Questions and answers on a small protein binder for UMP-CMP kinase

What stands out most at this binding site? It is an arginine in a loop of the target, UMP-CMP kinase, an enzyme that moves phosphate groups onto UMP and CMP. The two chains are given here, so that every residue can be found by counting along its own sequence.

Target sequence: MLLRFALARALAVGGGSGTLTVSRMFSGASQPEMGDDDAIPKVIFILGPPGSGKGTQCSLITQDTDFVHLSAGDLLRQECGTPGSKYGQLISQRIKDGQIVPVEITCALLEHAMQASGQQHFLIDGFPRNEDNLQGWTKTMGYKSHVLFLLFLQAPEAVCIERILDRGKSSGRTDDNVESLKKRFQTYVQDTLPIVKYYEKLGLVRTVDSTLSPMMVHQSVMKILNESLSQTTSSCEHQNC

Starting binder sequence: EALMMLKFFIKNVDKAISMAEEFEKNPPSKEELRKFNRTLAKAHMNYLQFIFALRGESSDDFADRAQLGIKPQ

The predicted pose of the binder on its target:
Amino acid sequence: MLLRFALARALAVGGGSGTLTVSRMFSGASQPEMGDDDAIPKVIFILGPPGSGKGTQCSLITQDTDFVHLSAGDLLRQECGTPGSKYGQLISQRIKDGQIVPVEITCALLEHAMQASGQQHFLIDGFPRNEDNLQGWTKTMGYKSHVLFLLFLQAPEAVCIERILDRGKSSGRTDDNVESLKKRFQTYVQDTLPIVKYYEKLGLVRTVDSTLSPMMVHQSVMKILNESLSQTTSSCEHQNC
Amino acid sequence: EALMMLKFFIKNVDKAISMAEEFEKNPPSKEELRKFNRTLAKAHMNYLQFIFALRGESSDDFADRAQLGIKPQ
């Protein structure tokens, strides 16, 4: 009872550092520090238009796999709310002023979260969103990470707008209207879709029809993941077969 | 959305507690610690998603502002 409450509080207050703190409670059992945190992380980028269900699918995937979900937006927001953060004030000020947060900060938050988790497999949600993000990732993370592929959740604008407006009815949010959503979709087409095309030219895109129900989309995603992981464990593709 | 994230958070917390109870009896192996850390990392992200969903805050909106420089309305 008290352990459940204490664990939940430690995770809520400590962020990624709280995860390390809780894990450290048991490392005094004479085992060495885990060397698996030295392995190069393997990453799947998950992109799609607003309302395509990226976050929902990441959560479903993580329940059924050893992948850990990292949301760039959620990590940035967490950092803003963290007392004593070396980045929090800068992030808040840039967003308030309508200025881009330096991509090096976003990549540093992603890298810290990867390191803090002690894991090797990550789903990165909502990044890269533009060319600046792609270049920053390539510069700072490209040599110390492995991008497996980009999972592209594809849906028409009308479907995405309908989903967001329906969500807004139940949440009571007032910033979701047709005009603003069309503008966000236009921004997605202009800035984010070229990133998908970049990876498509490299043969690194896997596309899923996200107009289906969340569970049907999940089945499609899991098929792609299982096929990609099976290919990774096959050793014969590196030979003269 | 928020209810789903809360359910996943609770599930991962309960799983982590079960592991911790076993570790009190027997020190964890390296692989068992890795699984424990994975469970904690999943719970942490479920918690963030739940809290932000309760606030009615969009992760996409925040990411758009931070990564694309879109000024809040």

The arginine is target Arg129. Binder helix 3 lies over it, with Asp60 and Asp64 forming salt bridges to it and Ala63, Gln67 and Leu68 packing against it. The rest of the site is more mixed. Binder helices 1 and 2 cover a greasy stretch of the target that includes Leu7, Leu11, Val22 and Phe26, while the middle of helix 2 meets a more polar patch around Thr62, Asp66 and Gln119. Each trial below makes one or two substitutions in the current lead, which at the outset is the starting binder. The structures and outcomes are all computed, so an experiment could tell a different story.

What happens with Ala20→Val + Arg38→Asp? Ala20, in the second half of helix 1, packs on target Phe26. Arg38, in helix 2, packs on target Asp66 and Gln119 and also hydrogen-bonds to Gln119.

Prediction: the modelled interaction gets much weaker, and the current lead stays as it is. The model does not settle on a trustworthy arrangement, so no new contacts can be read. One plausible reason is charge, since Asp38 would bring a negative group towards the negative Asp66 where a positive one had been. The two substitutions come together, so the share due to Val20 is unknown.

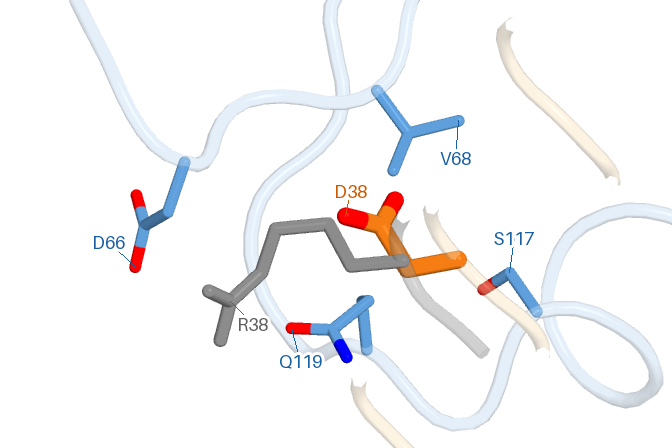
Close-up of Arg38→Asp, with the old side chain in gray, the new one in orange and target residues Asp66, Val68, Ser117 and Gln119 in blue. Each close-up shows one of several predicted models, with close polar atoms joined by dashes; the text goes by what most predictions agree on, which may be fewer bonds.

What does Pro27→Glu + Arg34→Glu do to the current lead? Pro27 sits in the loop between helices 1 and 2 and has no lasting contact with the target. Arg34 is near the start of helix 2, where its backbone hydrogen-bonds to target Gln119.

Prediction: a large loss, with the modelled interaction much weaker and the lead unchanged. Yet Glu34 keeps the backbone hydrogen bond, and Glu27 touches the target no more than Pro27 did. Nearby, binder Arg38 gains a salt bridge with target Asp66, while Phe23 loses its packing on Phe26 and Phe36 loses Ser23. These contacts do not account for so large a drop, and the pair cannot be separated.

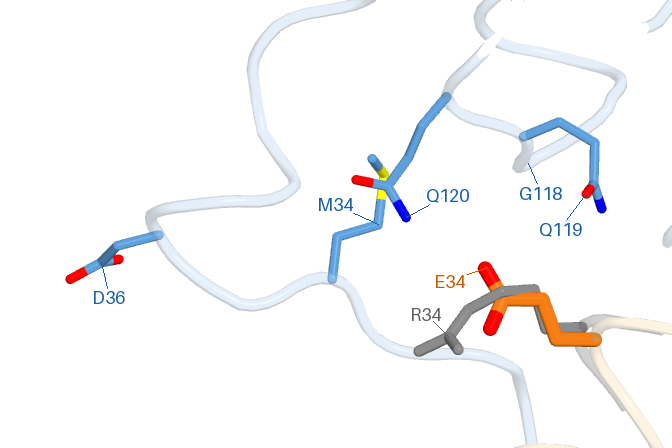
Close-up of Arg34→Glu, with target residues Met34, Asp36, Gly118, Gln119 and Gln120.

Can a bulkier side chain fit in helix 3, as in Ala66→Ile? Ala66 packs on target Ile95 and Val101, and its backbone hydrogen-bonds to the backbone of Val101.

Prediction: the modelled interaction holds about level, so the substitution is not carried forward. Ile66 still packs on Ile95 and Val101, but the backbone hydrogen bond is no longer seen. Elsewhere, binder Glu57 loses its contacts with target Arg77, including a salt bridge, while Asp61 gains a salt bridge with Arg167. A larger nonpolar side chain suits nonpolar neighbours, and here the gains and losses seem to offset each other.

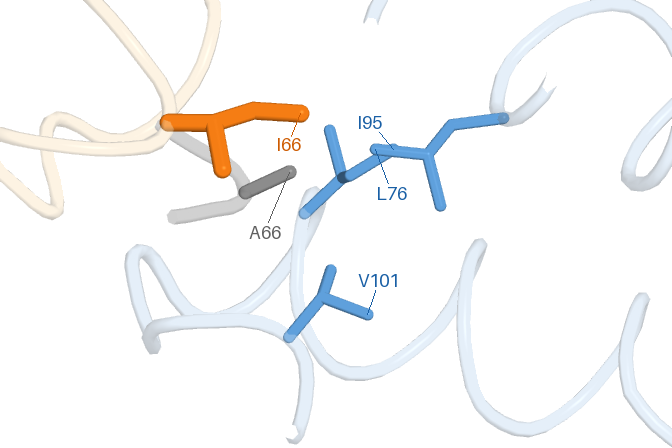
Close-up of Ala66→Ile, with target residues Leu76, Ile95 and Val101.

Does the aromatic ring matter in Phe23→Leu? Phe23 lies near the end of helix 1 and packs on target Phe26, ring against greasy ring.

Prediction: little changes, and the lead stands. Leu23 makes only slight contact with Phe26, although binder Glu24 now packs there. Binder Phe36 also loses its contact with target Val22. Phe26 still has other binder neighbours, which may be why the smaller side chain is tolerated.

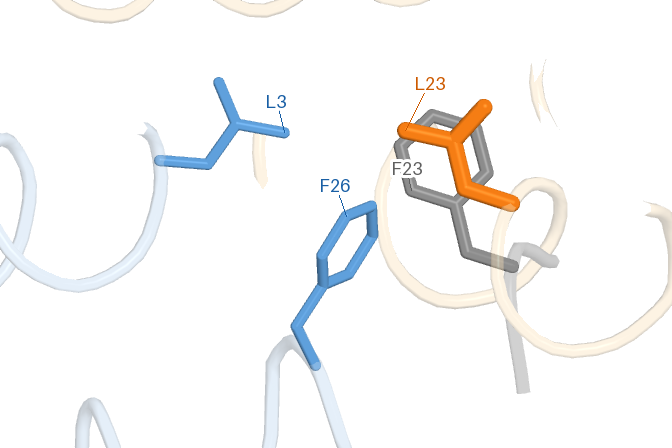
Close-up of Phe23→Leu, with target residues Leu3 and Phe26.

How does the tail respond to Pro72→Ser? Pro72 is the second-to-last binder residue, in the loose end after helix 3, and it packs on target Ile95.

Prediction: the modelled interaction is about as strong as before, and the lead does not change. Ser72 has no lasting contact with the target. Serine is small and polar, a poor partner for a greasy isoleucine, but the lost contact appears to count for little.

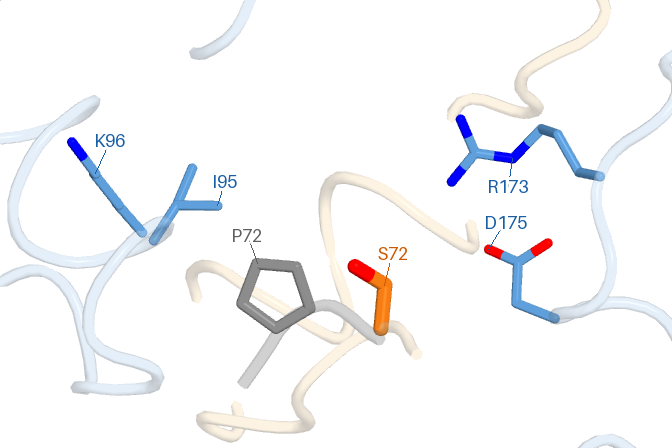
Close-up of Pro72→Ser, with target residues Ile95, Lys96, Arg173 and Asp175.

Is a negative charge accepted at the start of helix 3, in Ser59→Glu? Ser59 hydrogen-bonds to target Asp74.

Prediction: no clear shift either way, so the current lead is kept. Glu59 hydrogen-bonds to target Ser71 and packs on Asp74, but it also sits close to that residue's matching negative charge. Binder Gln49 loses its hydrogen bond to His69, and Gly56 loses its backbone hydrogen bond to Arg173. The new hydrogen bond may be paying for the like-charge contact.

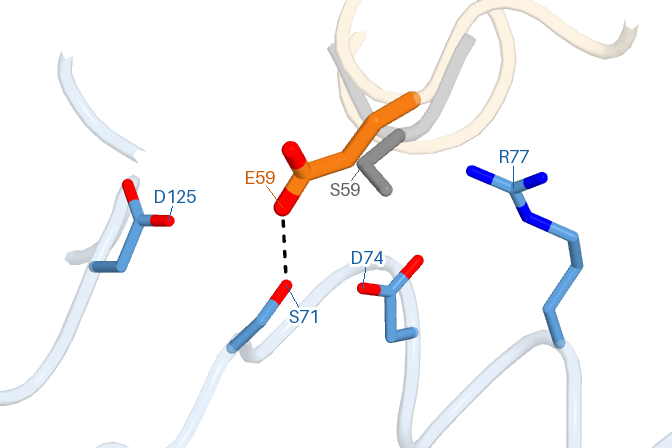
Close-up of Ser59→Glu, with target residues Ser71, Asp74, Arg77 and Asp125.

What follows from Ile17→Tyr + Leu68→Met? Ile17, in helix 1, packs on target Leu3 and Arg4. Leu68, at the end of helix 3, packs on target Arg129, Asn130 and Asp191.

Prediction: the modelled interaction stays level, and neither substitution is carried forward. Tyr17 keeps Arg4 but gives up Leu3. Met68 keeps all three of leucine's partners and adds Thr187, and binder Asp60 gains a salt bridge with target Arg184. Methionine is nonpolar, as leucine is, so similar packing is unsurprising.

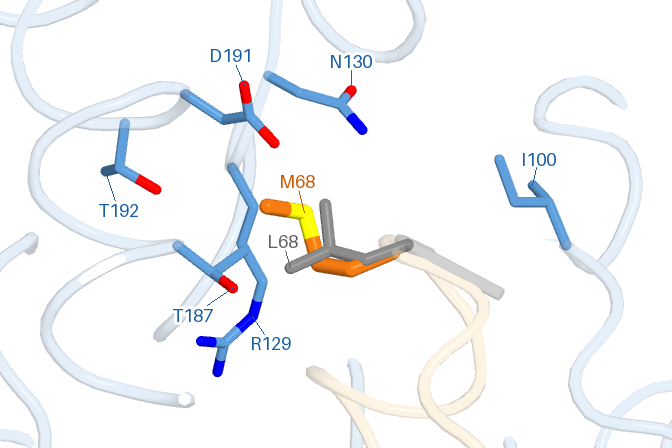
Close-up of Leu68→Met, with target residues Ile100, Arg129, Asn130, Thr187, Asp191 and Thr192.

What about Ala20→Gly + Lys42→Asp? Ala20 packs on target Phe26. The Lys42 side chain, in the middle of helix 2, hydrogen-bonds to the backbone of target Thr62 and Thr65 and packs on Thr62.

Prediction: the modelled interaction becomes far weaker, and the lead is untouched. Gly20 makes only slight contact with Phe26. Asp42 grazes Thr62 and Val68 without lysine's hydrogen bonds. Binder Met4 and Met5 lose their packing on Thr56 and Ser59, and Arg38 exchanges its hydrogen bond to Gln119 for one to the backbone of Thr62. The loss of lysine's hydrogen bonds is a likely part of the drop, though Gly20 may share in it.

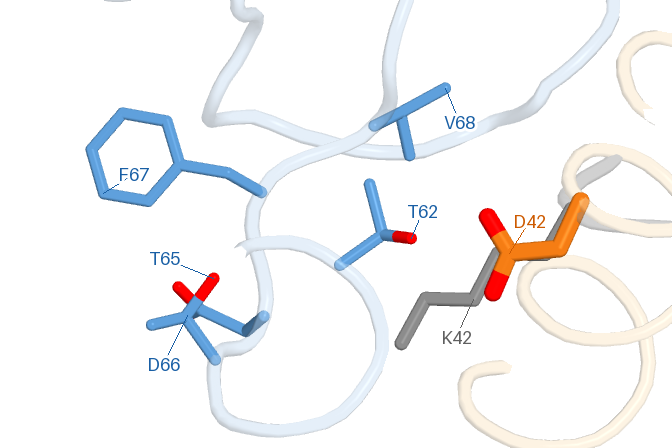
Close-up of Lys42→Asp, with target residues Thr62, Thr65, Asp66, Phe67 and Val68.

Is there room for more bulk in Ala41→Val? Ala41, in helix 2, packs on target Val68.

Prediction: the result is about the same, and the lead remains. Val41 packs on Val68 and reaches Ser117 as well. Around it, binder Asn37 swaps its hydrogen bond to Ser23 for one to the backbone of Ser117, Met45 loses His69, and Glu57 loses its packing on Arg77. The extra nonpolar contact seems to be offset by these changes.

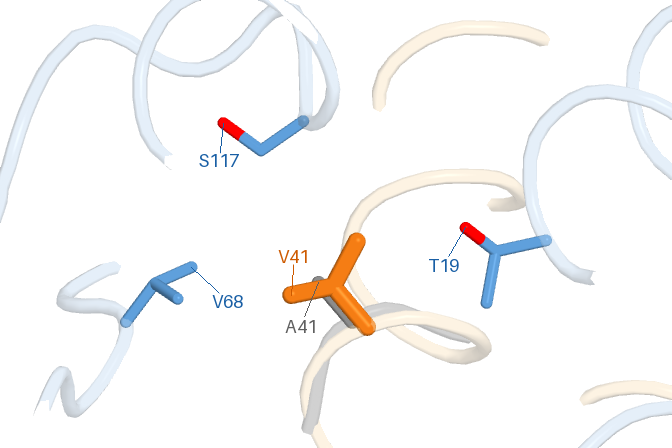
Close-up of Ala41→Val, with target residues Thr19, Val68 and Ser117.

How does the lead take Leu48→Phe + Asp61→Asn? Leu48, in helix 2, packs on target Gln78. Asp61, in helix 3, lies close to target Asp175, which carries the same negative charge.

Prediction: the modelled interaction gets weaker, and the lead is kept. Locally the new contacts look reasonable, as Phe48 packs on Gly15 and Gln78 and Asn61 hydrogen-bonds to Arg184. Three helix 2 contacts disappear, however: Phe36 with Ser23, Ala41 with Val68, and Met45 with Leu70. The larger aromatic ring may disturb its neighbours, but the trial cannot show which substitution is responsible.

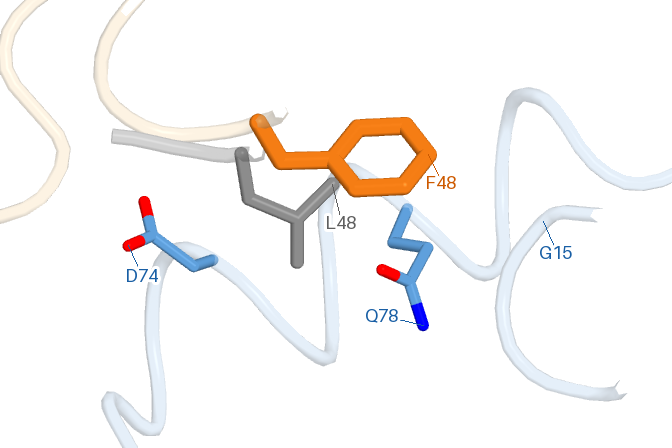
Close-up of Leu48→Phe, with target residues Gly15, Asp74 and Gln78.

What if a well-connected polar residue is cut short, as in Gln67→Ala? The Gln67 side chain, near the end of helix 3, hydrogen-bonds to the backbone of target Gly126 and to Arg129 and Asn133. It also packs on Arg129 and Asn133, and its backbone hydrogen-bonds to Asn130.

Prediction: the modelled interaction gets stronger, and the binder with Ala67 becomes the current lead. Ala67 keeps the packing on Arg129 and the backbone hydrogen bond to Asn130 but loses the side-chain hydrogen bonds. Binder Ala63 now packs on Gly126, and Leu40 on Ser23. The contact list alone would not suggest a gain. One possible reason is that a small nonpolar side chain avoids the cost of burying a polar one.

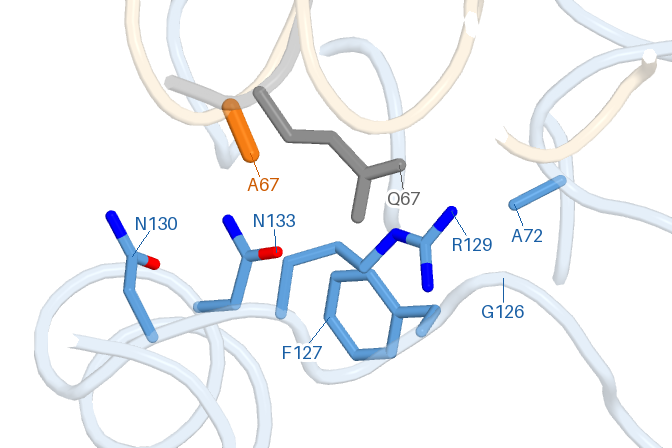
Close-up of Gln67→Ala, with target residues Ala72, Gly126, Phe127, Arg129, Asn130 and Asn133.

With Ala67 in place, what does Ser58→Leu + Arg65→Gln do? Ser58, in the loop before helix 3, makes only slight contact with target Arg77, Arg173 and Arg184. Arg65, in helix 3, packs on target Ile95.

Prediction: the modelled interaction neither gains nor loses noticeably, and the lead carries on unchanged. Leu58 makes a backbone hydrogen bond to Arg77, and Gln65 still packs on Ile95. Binder Phe23 loses Phe26, and Leu40 loses Leu7. That Gln65 keeps its partner suggests a positive charge is not essential there.

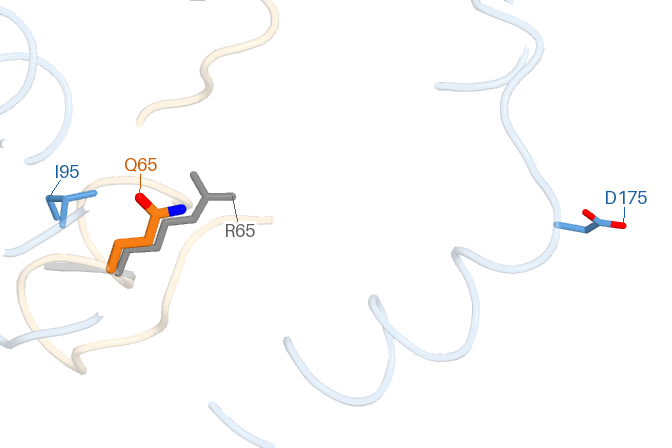
Close-up of Arg65→Gln, with target residues Ile95 and Asp175.

Does the first turn of helix 1 need its methionine, or will Met4→Ala do? Met4 packs on target Thr56.

Prediction: about equal to the lead, which is retained. Ala4 has no lasting contact with the target, and binder Met5 and Phe23 lose their packing on Ser59 and Phe26. Alanine is probably too short to replace methionine's contact, but that contact seems to add little.

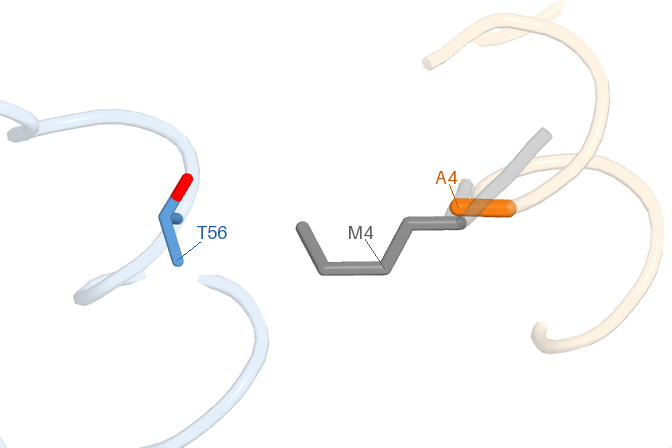
Close-up of Met4→Ala, with target residue Thr56.

What if bulk moves along helix 1, in Phe8→Val + Val13→Phe? Phe8 packs on target Ser59, Leu60 and Gln63, and Val13 packs on target Leu7.

Prediction: the modelled interaction is roughly unchanged, and the lead stays. Val8 only brushes Ser59 and Gln63, while Phe13 packs on Ala6 instead of Leu7. Binder Met4, Met5 and Phe9 lose contacts with Thr56, Ser59 and Ala8. Losses at one position may be hidden by gains at the other, so neither substitution can be judged alone.

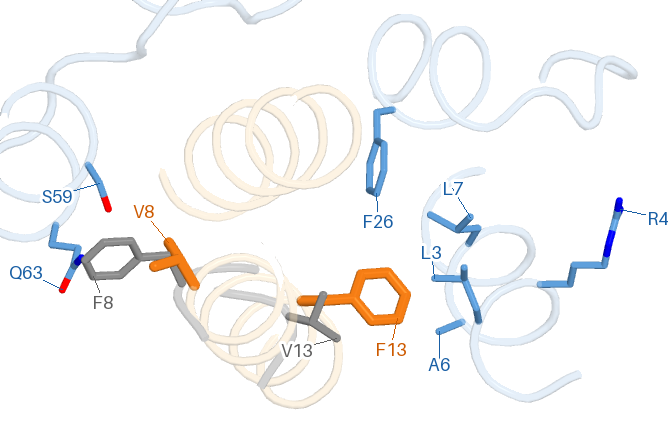
Close-up of Phe8→Val and Val13→Phe, with target residues Leu3, Arg4, Ala6, Leu7, Phe26, Ser59 and Gln63.

Is Met5→Leu a harmless exchange of one nonpolar side chain for another? Met5, early in helix 1, packs on target Ser59.

Prediction: the modelled interaction gets weaker, and the substitution is dropped. Leu5 makes only slight contact with Ser59. Binder Phe9 loses Ala8 and Met45 loses Leu70, while Pro72 gains Lys96. The contacts do not settle the cause, because the packing on Ser59 also disappears in the two trials just before this one, without a clear penalty.

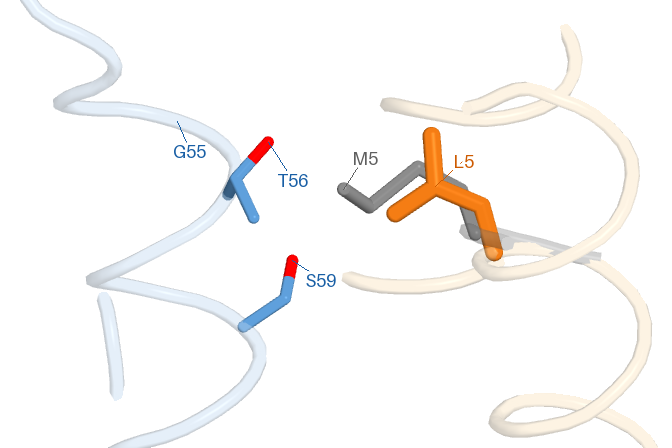
Close-up of Met5→Leu, with target residues Gly55, Thr56 and Ser59.

What does Met5→Phe + Leu68→Gln bring? In the current lead, Met5 packs on target Ser59, and Leu68 packs on target Asn130, Thr187 and Asp191.

Prediction: the modelled interaction gets stronger, and both substitutions enter the lead. Phe5 touches Gly55 and Ser59 only slightly. Gln68 keeps all of leucine's partners and adds a hydrogen bond to Asn130. Binder Ser59 now packs on target Gly73, and Asp64 on Arg129. A polar side chain suits the polar surroundings of position 68, which may help, but the pair is never split, so the credit stays open.

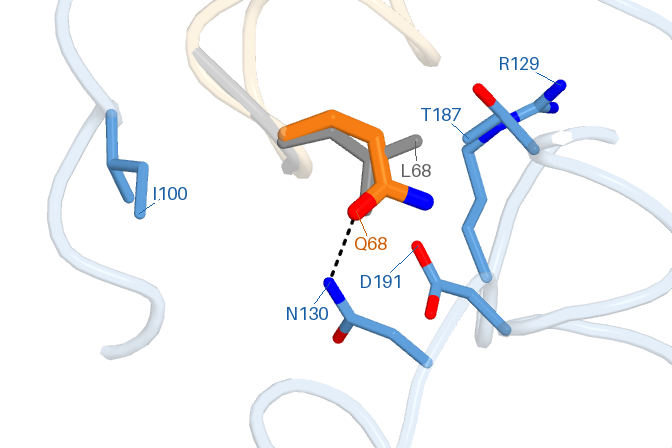
Close-up of Leu68→Gln, with target residues Ile100, Arg129, Asn130, Thr187 and Asp191.

Which binder is the best overall? It is this last lead, which differs from the starting binder by Met5→Phe, Gln67→Ala and Leu68→Gln, and its modelled interaction is stronger than the starting binder's.

Final binder sequence: EALMFLKFFIKNVDKAISMAEEFEKNPPSKEELRKFNRTLAKAHMNYLQFIFALRGESSDDFADRAAQGIKPQ

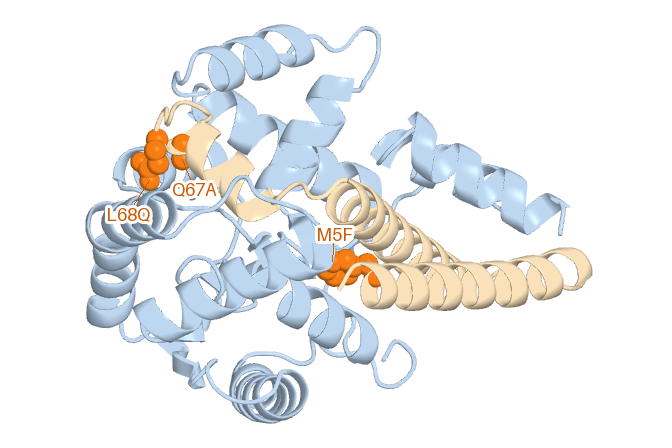
The whole final complex, with the target in pale blue, the binder in pale orange and the side chains that differ from the start as orange spheres.

What does this target want from a binder? The predictions favor a binder that answers each part of the site in kind. Against the greasy stretch around target Leu7, Val22 and Phe26, nonpolar side chains such as Ile17, Ala20, Phe36 and Leu40 carry the contact, and position 23 accepts leucine as well as phenylalanine. Against the polar patch, a positive residue looks wise at positions 38 and 42. Aspartate at either one comes with a large predicted loss, although a change at Ala20 is present both times. Around target Arg129, the acids Asp60 and Asp64 supply matching charge. Position 67 favors a small alanine over a glutamine with more hydrogen bonds, so adding polar contacts is not always a gain. Position 68 accepts leucine or methionine, and glutamine appears in the best design, though only alongside Phe5. Position 5 is sensitive in a way the contacts do not explain, with leucine predicted to be worse than methionine. Positions 4, 66 and 72 are more forgiving. The main things to avoid are negative charge at 38 or 42 and, more tentatively, the glutamate pair at 27 and 34 and the pairing of Phe48 with Asn61.